# Reshaping a minibinder against shikimate kinase

The surface we are looking at belongs to shikimate kinase from Alkalibacillus. It runs from a helix rich in aromatic side chains, across a short strand, to a patch of charged residues. Our 93-residue minibinder covers it mainly with its first and fifth helices.

Target sequence: MTTIALIGFMGSGKTTIGQRLARSMEIPFVDTDDEIVNRVGMSVPEIFDHFGEQYFRSVESEILKSLSKKKCVVATGGGIIKLDTNRQMLRSDDFLTVWLDLTFDTVMKRIANDESRPLWNQDVEKRMSLFNSRQALYDDSSHFSVNVDGQPVEELIEEIKRYIYSYTMFGTKRQSDENR

Starting binder: SREELRLLLEVIEKQIAWIRRKPSYPEIVEEMKANGLPPNVVDRFDKGDYTAEEMRRDLAKVRERLPEHVRDDLEFLPNLLEARERLKRELSQ

Structure prediction before any mutation:
Amino acid sequence: MTTIALIGFMGSGKTTIGQRLARSMEIPFVDTDDEIVNRVGMSVPEIFDHFGEQYFRSVESEILKSLSKKKCVVATGGGIIKLDTNRQMLRSDDFLTVWLDLTFDTVMKRIANDESRPLWNQDVEKRMSLFNSRQALYDDSSHFSVNVDGQPVEELIEEIKRYIYSYTMFGTKRQSDENR
Amino acid sequence: SREELRLLLEVIEKQIAWIRRKPSYPEIVEEMKANGLPPNVVDRFDKGDYTAEEMRRDLAKVRERLPEHVRDDLEFLPNLLEARERLKRELSQ
């Protein structure tokens, strides 16, 4: 049995969708940022402030590797795809990786309604460039995508389960794992 | 239901397309050519003159020459194509 990993840009609903998917499948839910916080003993902003991004990414990679081939649903941080080694793990058969895809317009609407991020209002072109560069990395790292714009969460869960069903029924490595 | 079958067919089509756009897919094509086998396996299957069983046999001949990371796609592809055609027939009735 492999791990189902959810990737996507901020605002894609990885935690909400991940928790509901895990409940529907009766398997555990894990959030990589929570695991990092538990391992390091401080909040994500504090980790960045004290140790920097490179350290955070190294711990994130160790956590991701530890979740390989665990029977669970994993919600990941939006930047997990920045490291090539993480992208290689996510597209391997150690995971079944789902890209929760959303449009730039939806991200802007969700962030615009969240006053905790005032700096992004001042440079739309830089934000669009960041978004587009990450979209390519999510695409490269995933086994499939589902579009989350305007679709009810219940329908998203059923769509994801149809992909999982297809991998279970027609994937040869899924059959080997089931024999364990 | 017919709607559930249509939704599953849509997923399978996306999975086939995903495999064909991966960087590893050209590696399968080149290895088929190097072994004297027709490389356009999906197109031949779509025309109806190449079965999933024939595809499995031909792909098996090149399997061990391919990197491990491509072998999963190689075995998944004929299964997806076969399921796609079965679903298409059921939906066309």

Every structure and binding effect here is computed, and would need testing at the bench.

Each design mutates the best binder so far, which we call the parent sequence. Mutated residues always belong to the binder, and the residues they touch belong to the target.

## p.Leu8Trp/p.Gln15His

We begin on the first helix, where Leu8 rests against Tyr165, and Gln15 lies on Tyr163 and hydrogen-bonds to Ser166. With tryptophan and histidine there, predicted binding is greatly reduced. No reliable complex emerges, so we can only suspect that the rings fit poorly where slimmer side chains sat.

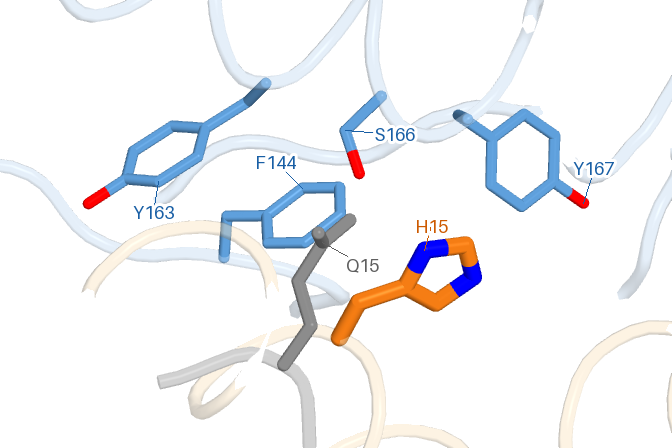
The p.Gln15His mutation near target Tyr163 and Ser166, with the old side chain gray, the new one orange and the target blue. These views use one predicted model apiece and draw its polar contacts as dashes; the text follows the consensus of the predictions, so the two can differ.

## p.Trp18Phe/p.Tyr25Arg

Trp18 touches Ser142 and His143 and hydrogen-bonds to the Ser142 backbone, while Tyr25, in a loop, has no lasting partner. This design is predicted to bind more tightly. Phe18 settles against His143 and Phe144, and Arg25 forms salt bridges with Asp139 and Asp140. A positive charge beside two carboxylates is a plausible gain, though we cannot divide the credit. Both mutations enter the parent sequence.

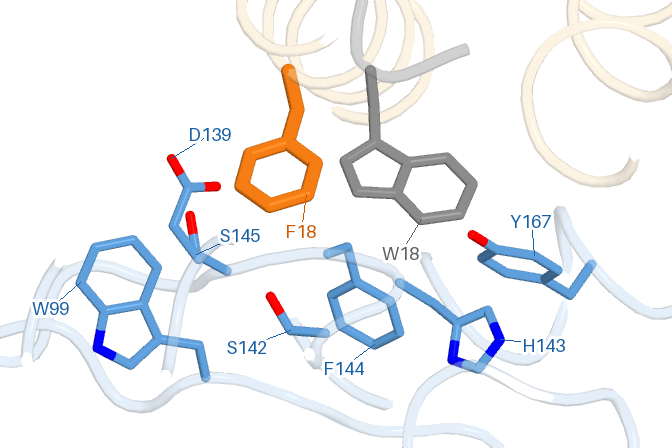
The p.Trp18Phe mutation beside target Ser142, His143 and Phe144.

## p.Ile12Phe/p.Phe18Tyr

Ile12 leans on Phe170, and Phe18 on His143 and Phe144. Enlarging both gives a much poorer predicted binder, with no dependable placement on the target. The earlier tryptophan shows that position 18 can hold a larger ring, so crowding at position 12 is one possible cause.

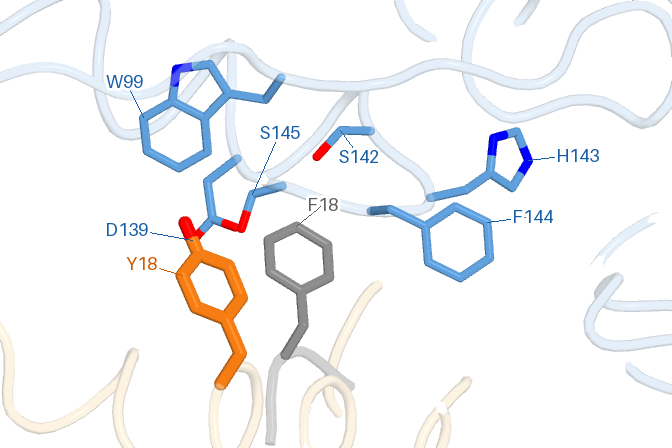
The p.Phe18Tyr mutation near target His143 and Phe144.

## p.Arg25Glu/p.Leu80Asn

Arg25 pairs with Asp139 and Asp140, whereas Leu80, on the fifth helix, only grazes Ser166. The design is far inferior by the score, and its binding mode is unresolved. Glutamate would probably repel the two aspartates, although losing the leucine may also matter.

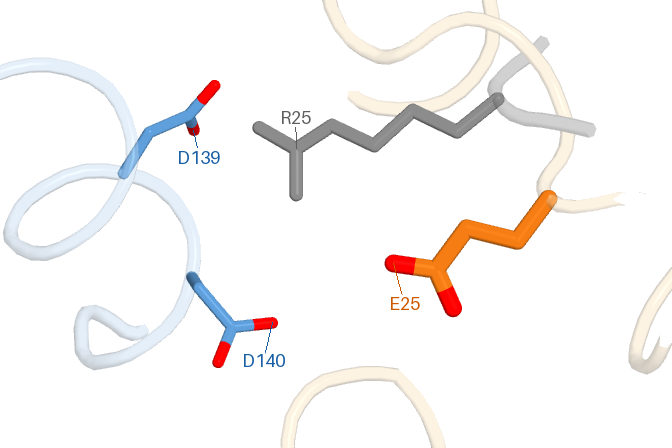
The p.Arg25Glu mutation near target Asp139 and Asp140, overlaid on the earlier design's pose.

## p.Pro23Gly/p.Tyr50Glu

Neither Pro23, in the first helix, nor Tyr50, in a loop, keeps contact with the target. Predicted binding is improved, and we carry both mutations forward. The new residues also stay clear of the target, so their contacts offer no explanation. Small adjustments appear elsewhere, with binder Lys14 reaching target Tyr163 and binder Glu75 reaching target Thr172.

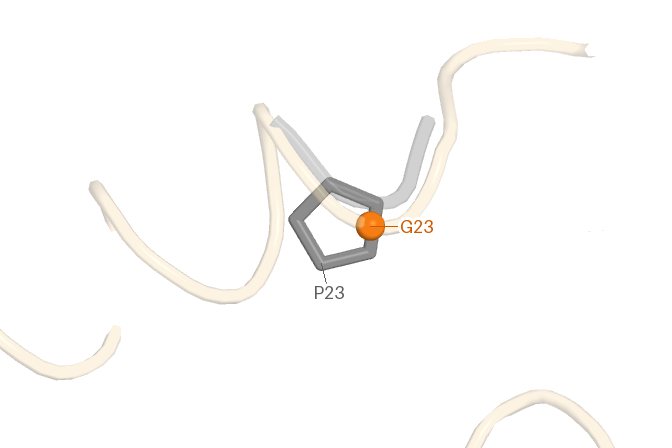
The p.Pro23Gly mutation, with no target residue near enough to draw.

## p.Phe18Arg/p.Asn79Arg

Phe18 now covers Ser142, His143 and Phe144. On the fifth helix, Asn79 touches Phe170 and hydrogen-bonds to its backbone. Two arginines here are predicted to be very harmful. Arg18 actually gains a salt bridge to Asp139 and hydrogen bonds to the nearby backbone. Arg79 still touches Phe170 but loses the hydrogen bond, which may be the expensive part. We keep the parent sequence.

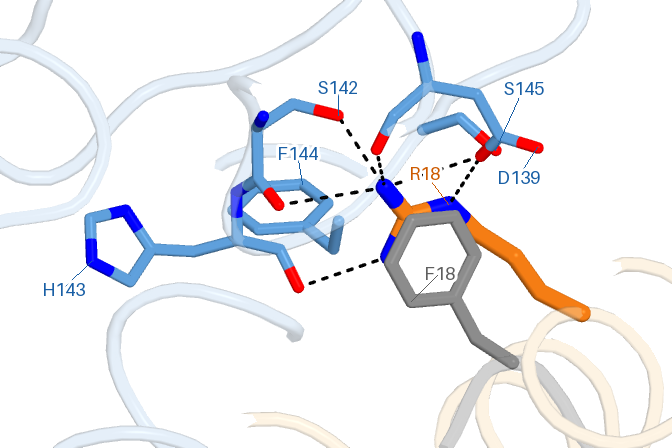
The p.Phe18Arg mutation among target Asp139, Ser142, His143 and Phe144.

## p.Leu8Ile/p.Arg21Lys

Back on the first helix, Leu8 meets Tyr165 and Arg21 forms a salt bridge with Asp139. The design is predicted to bind much more weakly. Ile8 still meets Tyr165, but Lys21 finds no stable partner. Lysine's shorter reach may be responsible, and isoleucine is also less comfortable in a helix than leucine.

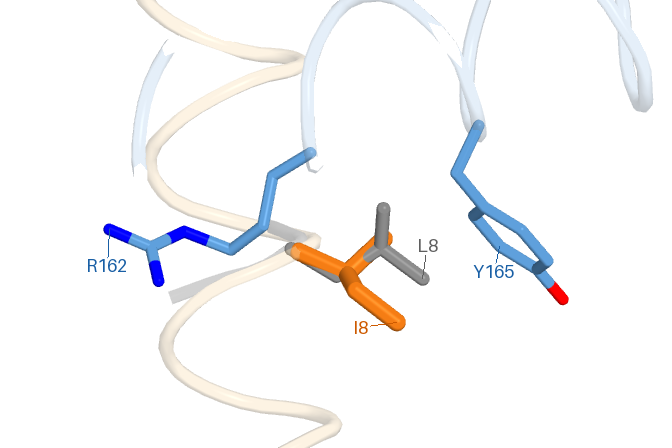
The p.Leu8Ile mutation beside target Arg162 and Tyr165.

## p.Arg25Asp/p.Leu80Thr

Arg25 again starts out paired with Asp139 and Asp140, and Leu80 just brushes Ser166. Predicted binding is sharply reduced, and no trustworthy complex forms. Both acids at position 25 have now fared alike, consistent with charge repulsion, but each came with a polar replacement for Leu80.

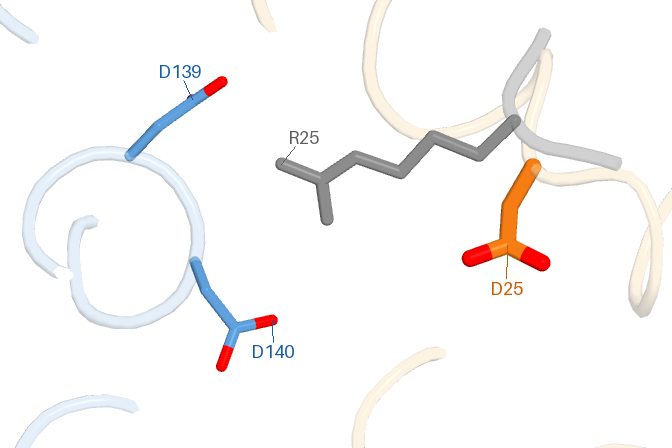
The p.Arg25Asp mutation near target Asp139 and Asp140.

## p.Phe18Arg/p.His69Tyr

Phe18 sits on Ser142, His143 and Phe144, and His69, in a loop, lies against Arg91. Here we get a better predicted binder, and both mutations join the parent sequence.

Arg18 forms a salt bridge with Asp139 and rests on Phe144. It also hydrogen-bonds to the Ser142 side chain and the backbones of Asp139, Ser142 and His143. Tyr69 moves onto Asp140, while binder Lys22 and Asp73 gain salt bridges to target Asp139 and Arg91, respectively. Arg18 made the same contacts when paired with Arg79, so the opposite outcomes point to a cost from Arg79, a benefit from Tyr69, or both.

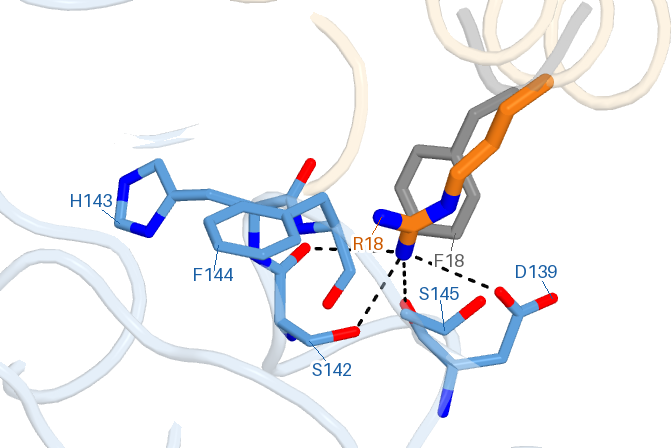
The p.Phe18Arg mutation facing target Asp139, Ser142, His143 and Phe144.

## p.Gln15Met/p.Arg18Trp

Gln15 touches Tyr163 and hydrogen-bonds to Ser166, while Arg18 holds its network around Asp139. By the score, this design is far inferior. Met15 spreads over Tyr163, Ser166 and Tyr167, and Trp18 makes broad contact from Asp139 to Ser145, keeping a bond to the His143 backbone. But the Ser166 hydrogen bond goes, as do the salt bridges from binder positions 18 and 22. Extra packing apparently cannot repay those polar losses.

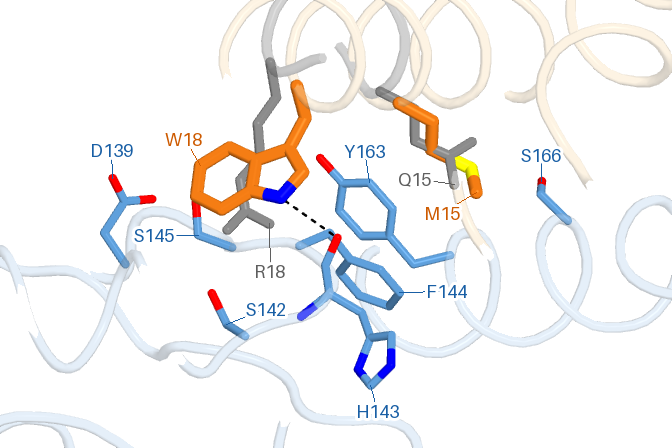
The p.Gln15Met/p.Arg18Trp mutations near target Asp139, His143, Phe144, Tyr163 and Ser166.

## p.Val11Asn/p.Asp73Leu

Val11 nestles against Arg162 and Tyr163, and Asp73 pairs with Arg91. Exchanging them is predicted to be very harmful. Asn11 keeps its neighbours and adds a hydrogen bond to Ser166, but Leu73 loses hold of the target. Burying a polar amide and removing a salt bridge could each contribute.

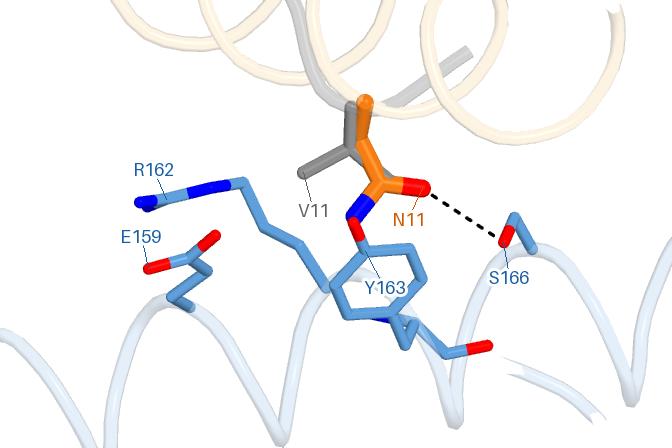
The p.Val11Asn mutation beside target Arg162, Tyr163 and Ser166.

## p.Leu7Glu/p.Ile12Met

Leu7 lies along Arg162, and Ile12 against Phe170. The result is a much poorer predicted binder. Yet Glu7 adds a salt bridge to Arg162, and Met12 still touches Phe170. Binder Lys22 loses its salt bridge to target Asp139, but the contacts do not clearly account for so large a drop.

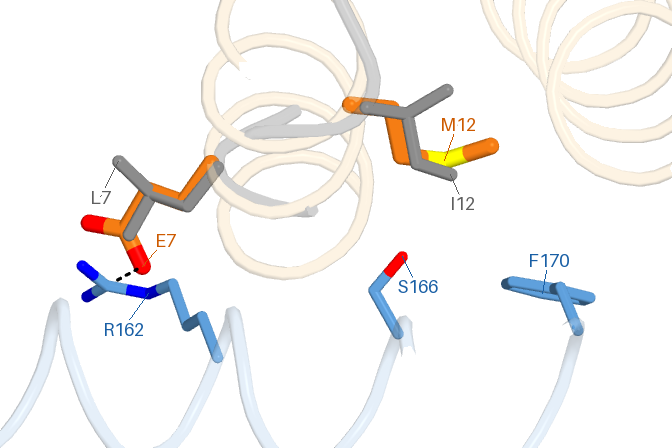
The p.Leu7Glu/p.Ile12Met mutations near target Arg162 and Phe170.

## p.Arg18His/p.Leu80Ala

Arg18 engages the stretch from Asp139 to Phe144, while Leu80 skims Ser166. With smaller residues at both sites, the design is predicted to bind far more weakly. His18 retains only a hydrogen bond to Asp139, and Ala80 has no persistent contact. Histidine, shorter and mostly neutral, probably cannot sustain arginine's network. Binder Asn79 also loses its packing against target Phe170.

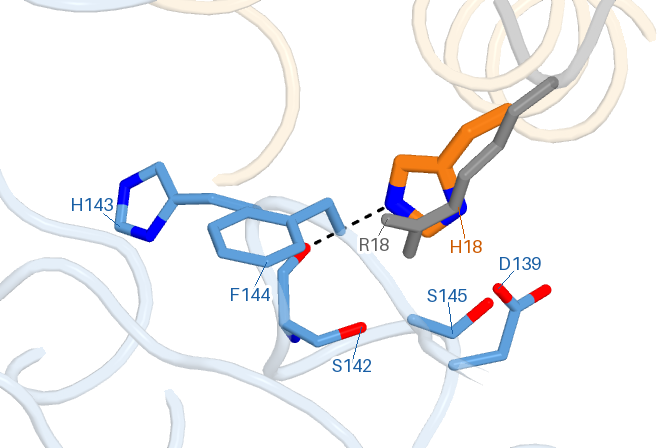
The p.Arg18His mutation near target Asp139, Ser142 and His143.

## p.Val11Asp/p.Lys22Ser

Val11 contacts Arg162 and Tyr163, and Lys22 grips Asp139 through a salt bridge and a backbone hydrogen bond. Predicted binding is greatly reduced, leaving no credible complex to inspect. Aspartate, like asparagine, may be too polar for position 11, and serine cannot supply the lysine's charge.

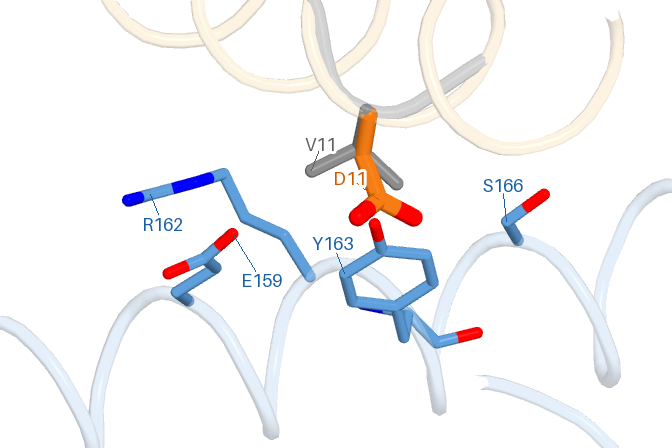
The p.Val11Asp mutation near target Glu159, Arg162 and Tyr163, overlaid on the earlier design's pose.

## p.Asp72Glu/p.Asp73Glu

Both aspartates on the fifth helix pair with Arg91, and Asp72 also sits near the like-charged Asp93. Lengthening them is predicted to be harmful, though less so than the other setbacks. Both salt bridges disappear: Glu72 remains near Asp93, and Glu73 only brushes Ser142 and His143. The charges are the same, so geometry is the likely problem.

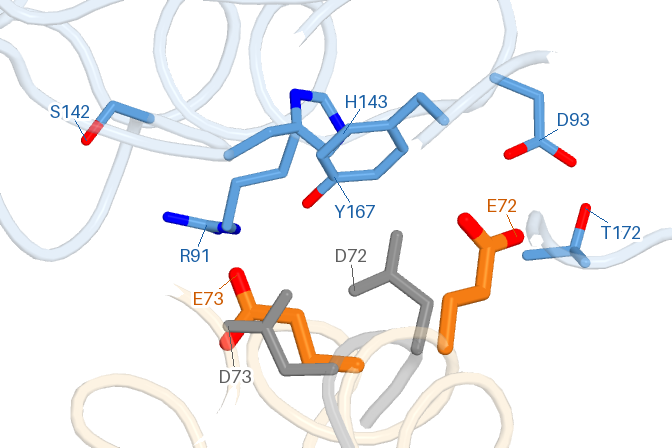
The p.Asp72Glu/p.Asp73Glu mutations near target Arg91, Asp93, Ser142 and His143.

## p.Leu80Trp/p.Ala83Gly

Leu80 hardly reaches Ser166, and Ala83 sits against Phe170. Predicted binding is essentially unchanged, so the parent sequence stays. Trp80 covers Ser166, Tyr167, Phe170 and Gly171, but Gly83 nearly lets go of Phe170, and binder Gln15 loses target Tyr163 and Ser166. The gains and losses may simply cancel.

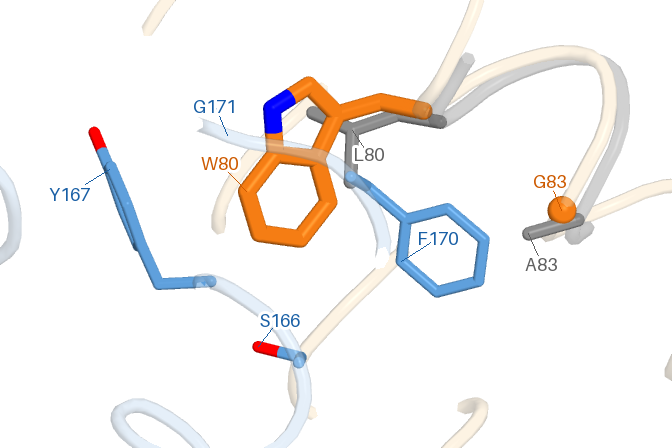
The p.Leu80Trp/p.Ala83Gly mutations beside target Ser166, Tyr167, Phe170 and Gly171.

## The surface as a whole

Our best design carries p.Trp18Arg/p.Pro23Gly/p.Tyr25Arg/p.Tyr50Glu/p.His69Tyr. It is predicted to bind far more tightly than the starting binder, with a confidently modelled interface.

Final binder: SREELRLLLEVIEKQIARIRRKGSRPEIVEEMKANGLPPNVVDRFDKGDETAEEMRRDLAKVRERLPEYVRDDLEFLPNLLEARERLKRELSQ

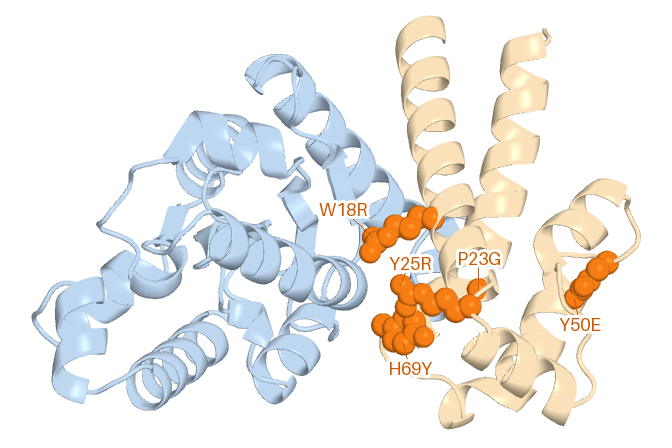
The final complex, with the target pale blue, the binder pale orange and the side chains that differ from the start as orange spheres.

So what does this target want? Because the mutations came in pairs, we have to infer each position's share.

Around target Asp139 and Asp140, the predictions favor long, positive side chains: binder Arg18, Arg21, Lys22 and Arg25, with Tyr69 alongside. Arginine suits position 18 because it can also bond to the target's backbone. Opposite target Arg91, they favor the short acids Asp72 and Asp73.

Along the target's aromatic helix, they favor compact nonpolar residues at binder positions 7, 8, 11 and 12. Binder Phe76 and Ala83 help enclose target Phe170, while the amides of binder Gln15 and Asn79 bond to target Ser166 and the Phe170 backbone. Binder position 80 appears to tolerate a large hydrophobic residue.

The predictions argue against acids at binder position 25, polar residues at 11, and giving up established hydrogen bonds for extra bulk. Even a swap that keeps the charge deserves caution, since these modelled salt bridges seem to depend on side-chain length as well.